Nanobody variants against a Bacillales DUF6508 protein

The starting design was a 125-residue nanobody (VHH): QVQLVESGGGLVQTGGSLRLSCAASGRTSSINGMGWFRQAPGKEREFVSSINWLFHVIFYANSVKGRFTISRDNAKNTVYLQMNSLKAEDTAVYYCAAVEGGGILYYRPEAADYWGQGTQVTVSS

Its target was a DUF6508 domain-containing protein from Bacillales: MEFRKALTETRFLIVFNWLDWLNEHEIYKDTGKDIITPIRNADMDTLRKLMTSYIRGDRFNEGLFIAVMKNGTVEAILKRVKELQG

A model of the two together, with the target as the first chain:
């Protein structure tokens, strides 16, 4: 709850068609190896779109956001955001 | 229509390894995630692992983290479950599952759009 509120207050989330973007923007062709490395090299626009996709996709997939919190995906996004800001 | 066919099950001793495969065929272009559930006698079907290439995420049940690895073929029609350090409690029928569109496979079997017929894994001491 508090983390999602912080994302809204900082306007990190963006309004766009996240489902179409996910379908058209395959970050990697091989998701069975290392899905964290692509995040470590992403630009800010990609990071905002990914986070938005997880927050909004969670409305239709109970447990999605909790799962990406637990598997390290959100942490990787935030670490990369900090790198790009510094 | 999508058909899922599991293979690779069998009998193995505790501490051993098995590799399960699930091949998808038919109209697979709408499939964006595949994974594994298992069901032991007298228990409900439980989530094991999944890989989703729409959201670019991999999930594992806590009971299998560090021992099982899910992976996907570059051709995108086959997923594998490498099962290492097998325990007696891993004995179950393992079912492949798939989801279309924006769905994910995560703990809830009701989320699956397609199921395989299952493959038996038996871990003996």
């Amino acid at each position: 709850m508090e983390f999602r509120k912080a994302l809204t207050e900082t306007r990190f989330l963006i309004v766009f068609n996240w489902l179409d973007w996910l379908n058209e923007h395959e970050i990697y062709k091989d998701t069975g190896k290392d899905i964290i490395t692509p995040i470590r090299n992403a630009d800010m626009d990609t990071l905002r779109k990914l986070m938005t996709s997880y927050i909004r996709g969670d409305r239709f997939n109970e447990g999605l956001f909790i799962a990406v919190m637990k598997n390290g995906t959100v942490e990787a996004i935030l670490k990369r955001v900090k790198e790009l800001q510094g | 229509q999508v058909q899922l066919v599991e293979s690779g099950g069998g009998l193995v001793q505790t501490g051993g390894s098995l590799r399960l495969s699930c091949a998808a065929s038919g109209r697979t272009s709408s499939i964006n995630g595949m994974g594994w559930f298992r069901q032991a006698p007298g228990k409900e079907r439980e989530f094991v692992s999944s890989i989703n290439w729409l959201f670019h995420v991999i999930f594992y049940a806590n009971s299998v983290k560090g021992r099982f690895t899910i992976s996907r073929d570059n051709a995108k029609n086959t997923v594998y479950l490498q099962m290492n350090s097998l325990k007696a409690e891993d004995t179950a029928v393992y079912y492949c599952a798939a989801v279309e569109g924006g769905g994910i496979l995560y703990y809830r079997p009701e989320a699956a759009d397609y199921w395989g017929q299952g493959t038996q894994v038996t871990v003996s001491s």

All structures and binding effects described here were computed, and none was measured. Residues are numbered sequentially along each chain, without an antibody numbering scheme.

The nanobody sat on the target through CDR2 and CDR3. In CDR2, L54 lay against target L22 and N23, F55 against target W18, L22, Y54 and L64, and F59 against target A67, all helical residues. In CDR3, the backbones of G102 and I104 hydrogen-bonded to target loop residue N61. Binder I104 also rested on target N61 and L64, and binder Y106 on target G63. Each variant carried mutations in the binder and was compared with the reference, the best design up to that point.

I58N, in CDR2, left the prediction about level. The isoleucine had no consistent target contact, and the polar asparagine only grazed target N71, so little seemed to be lost or gained there. Although binder H56 settled against target Y28, the starting design remained the reference.

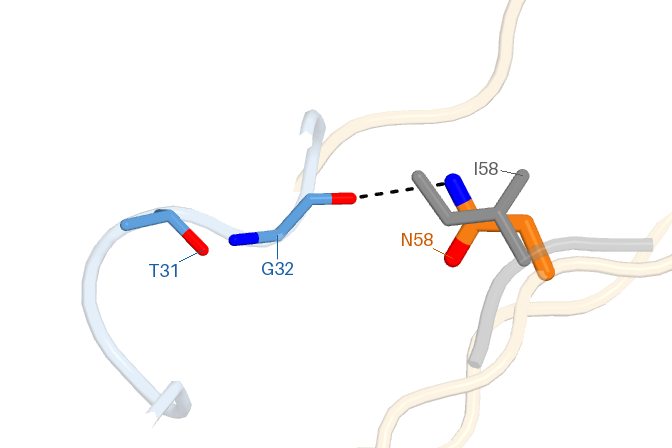
I58N near target T31 and G32, with the old side chain gray, the new one orange and target residues blue, as in all close-ups. The close-ups each come from a single predicted structure, whose polar contacts are dashed; a bond that most other predictions lack is treated as absent in the text.

L54E in CDR2 and I104L in CDR3 together came out behind in the prediction and were dropped. The variant could not be placed reliably on the target. A charge beside target L22 may have been costly, as may altered branching against target N61 and L64, but the two effects could not be separated.

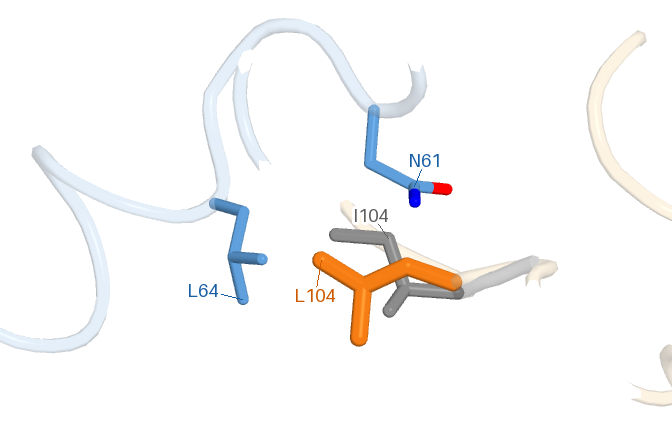
I104L beside target N61 and L64, with the variant overlaid on the earlier pose.

F59V made no appreciable predicted difference and was not kept. Where the ring had rested on target A67, the smaller valine only brushed A67 and N71. Contacts changed elsewhere, perhaps offsetting one another: binder I104 traded target N61 for G63 and binder L54 lost target L22, while binder F55 gained target N61 and binder H56 gained target Y28.

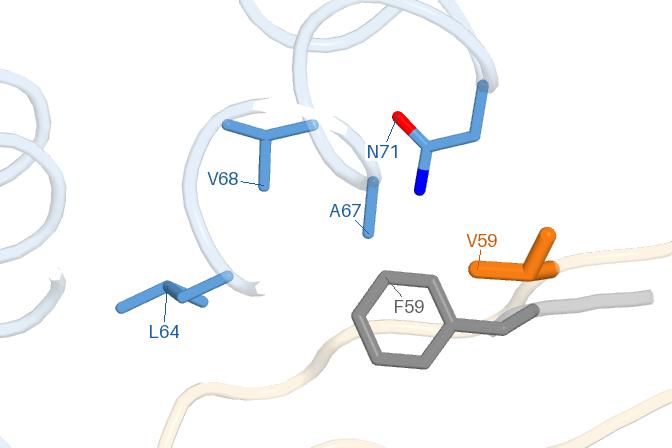
F59V with target L64, A67, V68 and N71.

The predicted effect of H56G, in CDR2, was positive, and this variant became the reference. Histidine had lightly touched target Y28, T31 and I35, and glycine made similarly faint contact with Y28, I35 and N71. Binder framework residue R72, however, gained a hydrogen bond to the backbone of target K29. Removing the side chain, or freeing the loop backbone, may have allowed a closer fit.

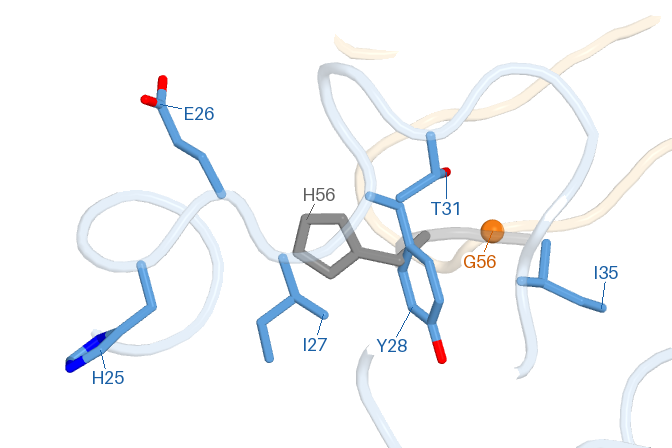
H56G among target H25, E26, I27, Y28, T31 and I35.

F59S came out far behind the new reference in the prediction. Phenylalanine had covered target G63 and A67, whereas the serine variant had no dependable binding position. Losing that cover may have mattered, although the earlier tolerance of valine argued against size as the whole explanation.

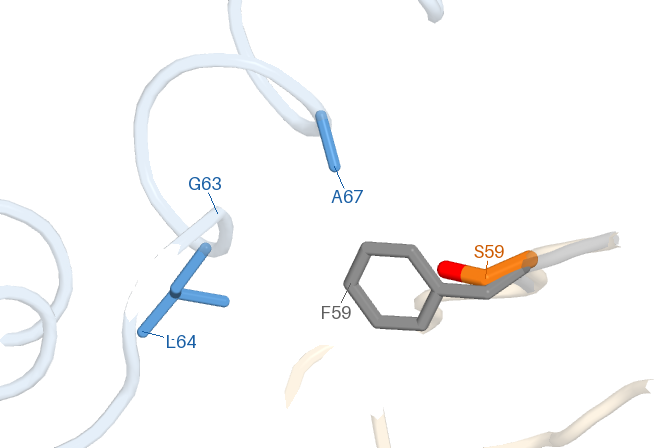
F59S near target G63, L64 and A67, with the variant superimposed on the earlier pose.

For L54F, the predicted effect was strongly negative. Leucine had fitted against target L22 and N23, and with phenylalanine the placement of the binder became uncertain. The rigid ring may have been too bulky for this helix surface despite being nonpolar.

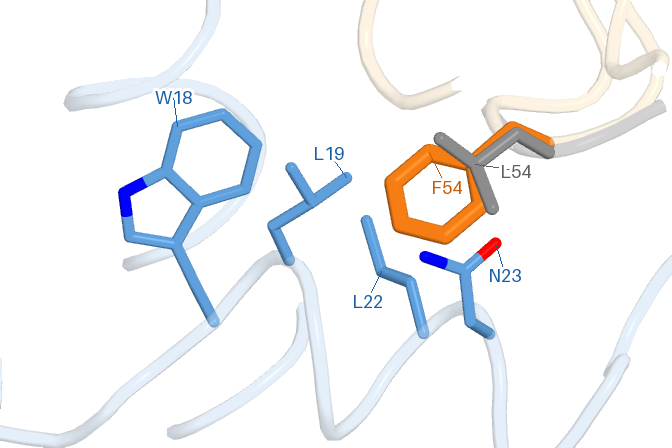
L54F beside target W18, L19, L22 and N23, with the variant set onto the earlier pose.

N32Q, in CDR1, fell far behind in the prediction. Asparagine had only skimmed target N23, yet lengthening the amide side chain by a methylene left no reliable arrangement of the complex. That light contact did not explain so large a loss.

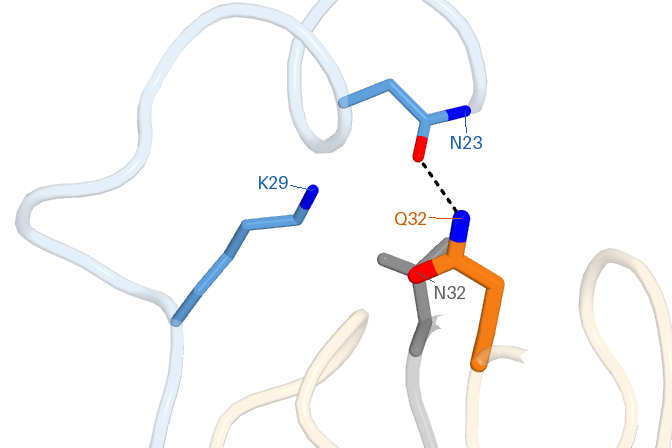
N32Q with target N23 and K29.

Pairing F59M in CDR2 with G101P in CDR3 gave a roughly neutral prediction, and the reference stood. Flexible, nonpolar methionine lay on target A67 and N71 instead of G63 and A67, and proline grazed target N61 where glycine had made no lasting contact. The binder shifted, bringing its F55 against target G57 and N61 and its I58 backbone into a hydrogen bond with target N71. In exchange, binder L54 left target L22 and N23, and binder F55 lost a backbone hydrogen bond to target Y54.

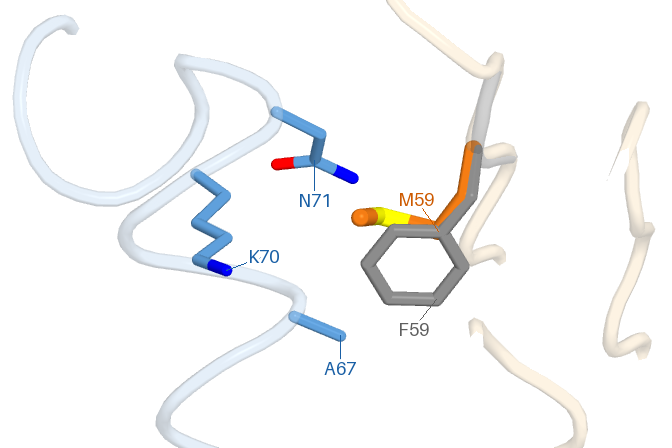
F59M near target A67, K70 and N71, with the old binder overlaid on the new pose.

G101L and G103L, both in CDR3, had a large negative predicted effect. Binder G101 had made no stable contact and G103 had just reached target N61. With both leucines, no trustworthy pose emerged. Crowding or lost loop flexibility was plausible, but neither mutation could be singled out.

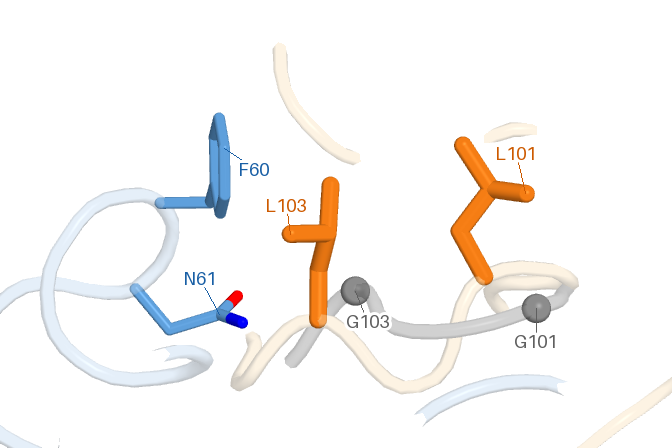
G101L and G103L by target F60 and N61, with the variant superimposed on the earlier pose.

G103R came out ahead in the prediction and joined H56G in the reference. Arginine, like glycine, made only glancing contact with target N61, while binder I58 gained packing against target K33. The position evidently had room for a long side chain, but no salt bridge appeared, and the local contacts did not account for the gain.

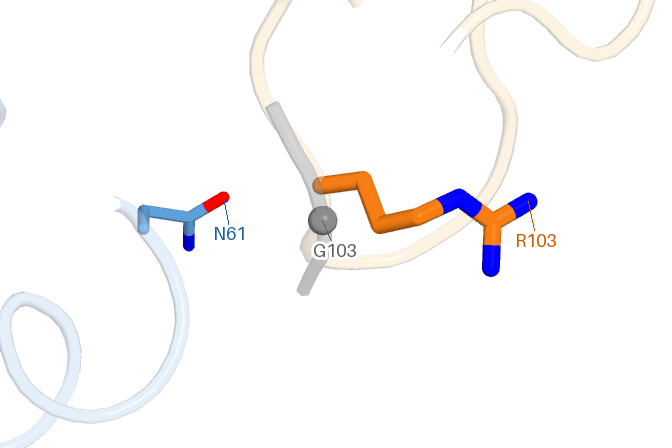
G103R beside target N61.

I51Y and F55W, both in CDR2, had a positive predicted effect, and both were carried forward. Isoleucine had merely brushed target G32, whereas tyrosine hydrogen-bonded to its backbone. Tryptophan kept the packing against target W18, L22, Y54 and L64 and the backbone hydrogen bond to Y54, and its larger ring also reached target S53 and G57. The backbone of binder framework residue I70 gained a hydrogen bond to target K33. A fuller pocket and better polar anchoring could each have contributed.

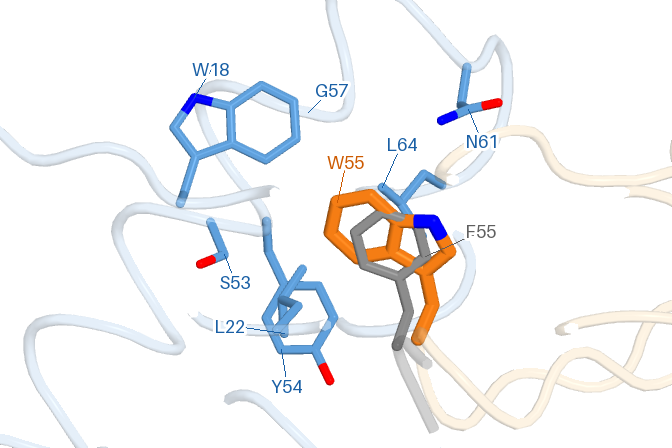
F55W among target W18, L22, S53, Y54, G57, N61 and L64.

Y51L landed far behind this reference in the prediction. Leucine, which has no hydroxyl, lost the hydrogen bond to target G32 and only skimmed T31 and G32. Binder I58 and I70 also lost their hold on target K33. This suggested that the tyrosine helped secure the neighbouring binder surface against that target loop.

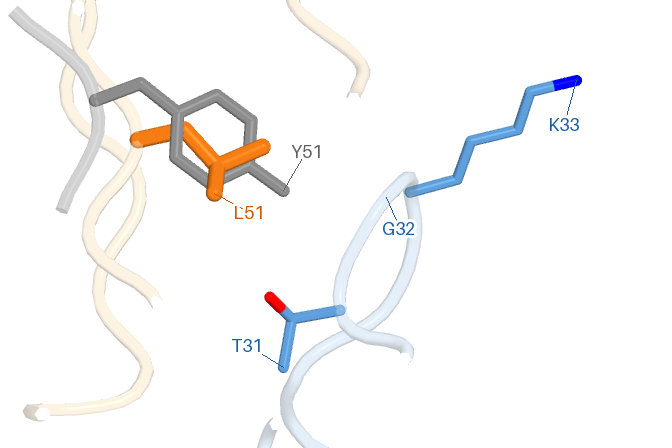
Y51L with target T31, G32 and K33.

The predicted effect of W53M, in CDR2, was strongly negative. Tryptophan had touched target Y28 and K29 only lightly, and methionine did the same with K29 and T31. Yet binder Y51, W55 and I70 lost their hydrogen bonds to target G32, Y54 and K33, respectively. The tryptophan may therefore have supported the shape of CDR2.

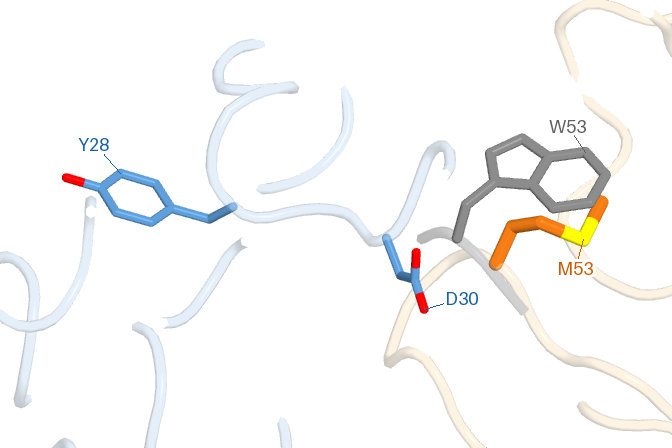
W53M near target Y28 and D30.

W53F also came out far behind in the prediction. Phenylalanine preserved the faint contacts with target Y28 and K29, binder L54 gained target L19, and binder W55 hydrogen-bonded to target S53. However, the W55 backbone bond to target Y54 disappeared, as did the contacts of binder I58 and I70 with target K33. A smaller aromatic ring apparently could not stand in for the indole.

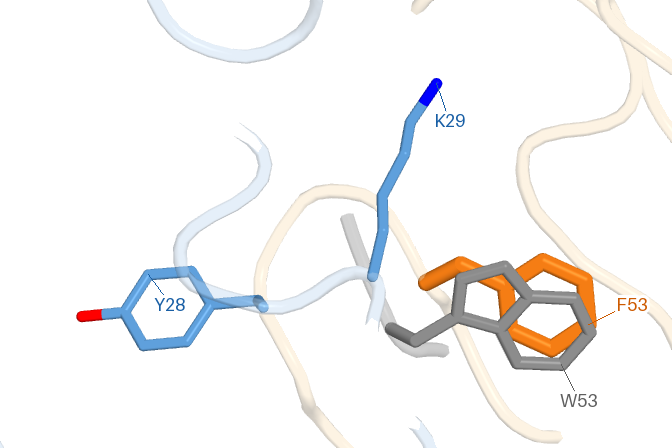
W53F beside target Y28 and K29.

With W55I, the predicted effect was large and negative. Tryptophan had spanned the pocket formed by target W18, L22, S53, Y54, G57 and L64, and the isoleucine variant could not be positioned with confidence. A short, branched side chain probably filled too little of a site that had accepted both aromatic residues.

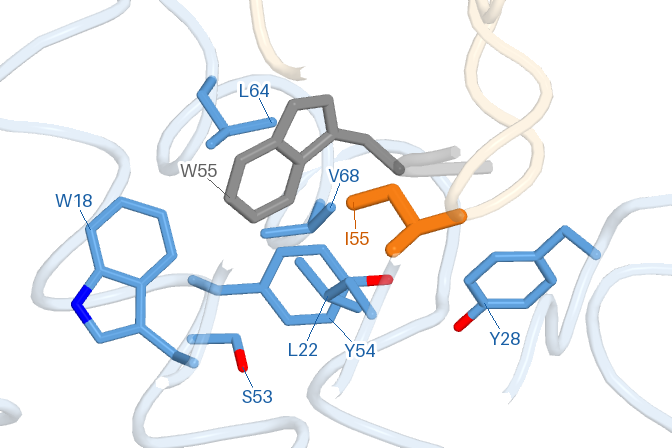
W55I among target W18, L22, Y28, S53, Y54, L64 and V68, with the variant overlaid on the earlier pose.

W55Q in CDR2 combined with I104Y in CDR3 fell far behind in the prediction. No dependable binding arrangement was found. Glutamine put a polar amide in place of the pocket-filling ring, and tyrosine added bulk where isoleucine had met target N61 and L64. Either could have been responsible.

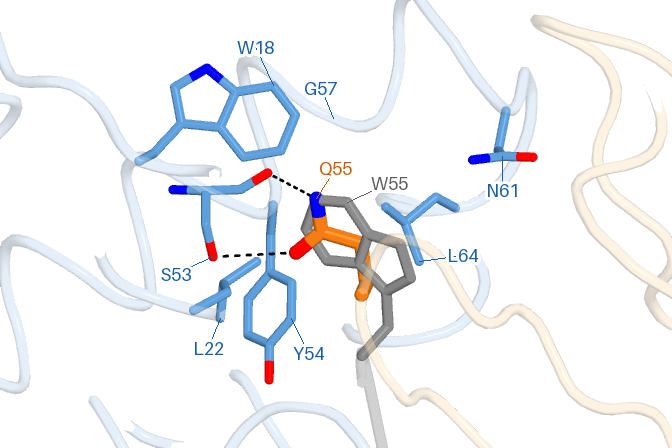
W55Q with target W18, L22, S53, Y54, G57, N61 and L64.

F59I had a strongly negative predicted effect. The ring had lain across target G63 and A67, and with isoleucine the pose was unresolved. Nonpolar character alone seemed insufficient here. Since valine and methionine had been tolerated in earlier designs, the requirement may have depended on the surrounding mutations.

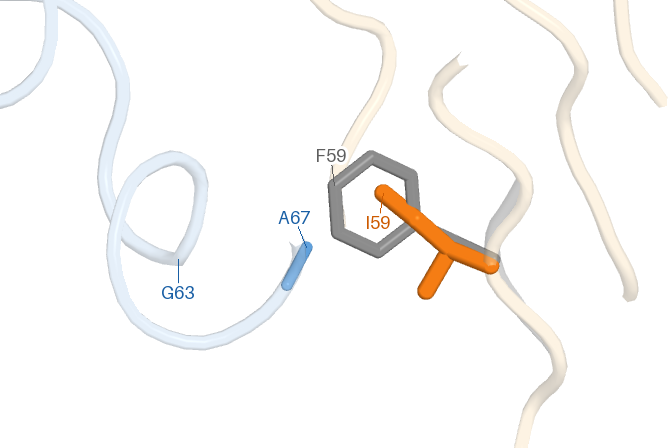
F59I by target G63 and A67, with the variant set onto the earlier pose.

The best design carried I51Y, F55W, H56G and G103R, and came out far ahead of the start in the prediction, with a moderately confident interface: QVQLVESGGGLVQTGGSLRLSCAASGRTSSINGMGWFRQAPGKEREFVSSYNWLWGVIFYANSVKGRFTISRDNAKNTVYLQMNSLKAEDTAVYYCAAVEGGRILYYRPEAADYWGQGTQVTVSS

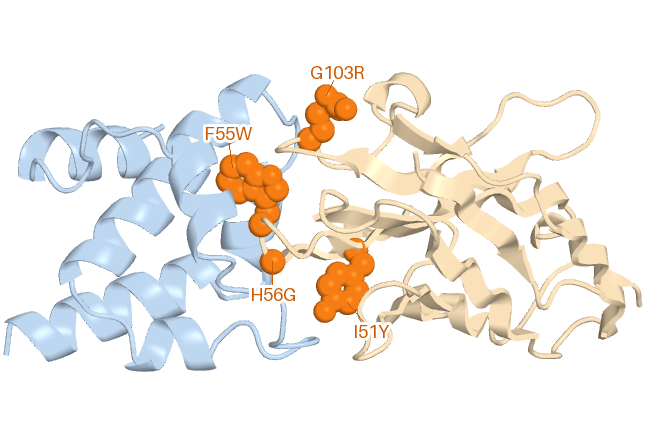
The final complex, with the target pale blue, the binder pale orange and the side chains that differ from the start as orange spheres.

Against this target, the predictions favored a large aromatic at binder position 55, in the pocket around target W18, L22, Y54 and L64. Nonpolar packing surrounded it, with binder L54 on target L22 and N23, binder V57 on target L64 and A67, and binder F59 on target G63 and A67. They also favored tyrosine at binder position 51 for its bond to the target G32 backbone, along with tryptophan at 53, glycine at 56 and arginine at 103, whose benefits appeared indirect.

Polar contacts completed the modelled interface. Binder N32 hydrogen-bonded to target N23, framework I70 and R72 bonded to target K33 and K29, respectively, and framework K76 formed a salt bridge with target D30. In CDR3, the G102 and I104 backbones held target N61, with binder I104 resting on target L64 and binder Y106 on target E62 and G63.

On the binder, the predictions favored avoiding isoleucine at 55, leucine at 51, smaller replacements for W53, phenylalanine at 54, glutamine at 32, and serine or isoleucine at 59. The cautions against L54E with I104L, G101L with G103L, and W55Q with I104Y applied to those pairs, since their members were never tried alone.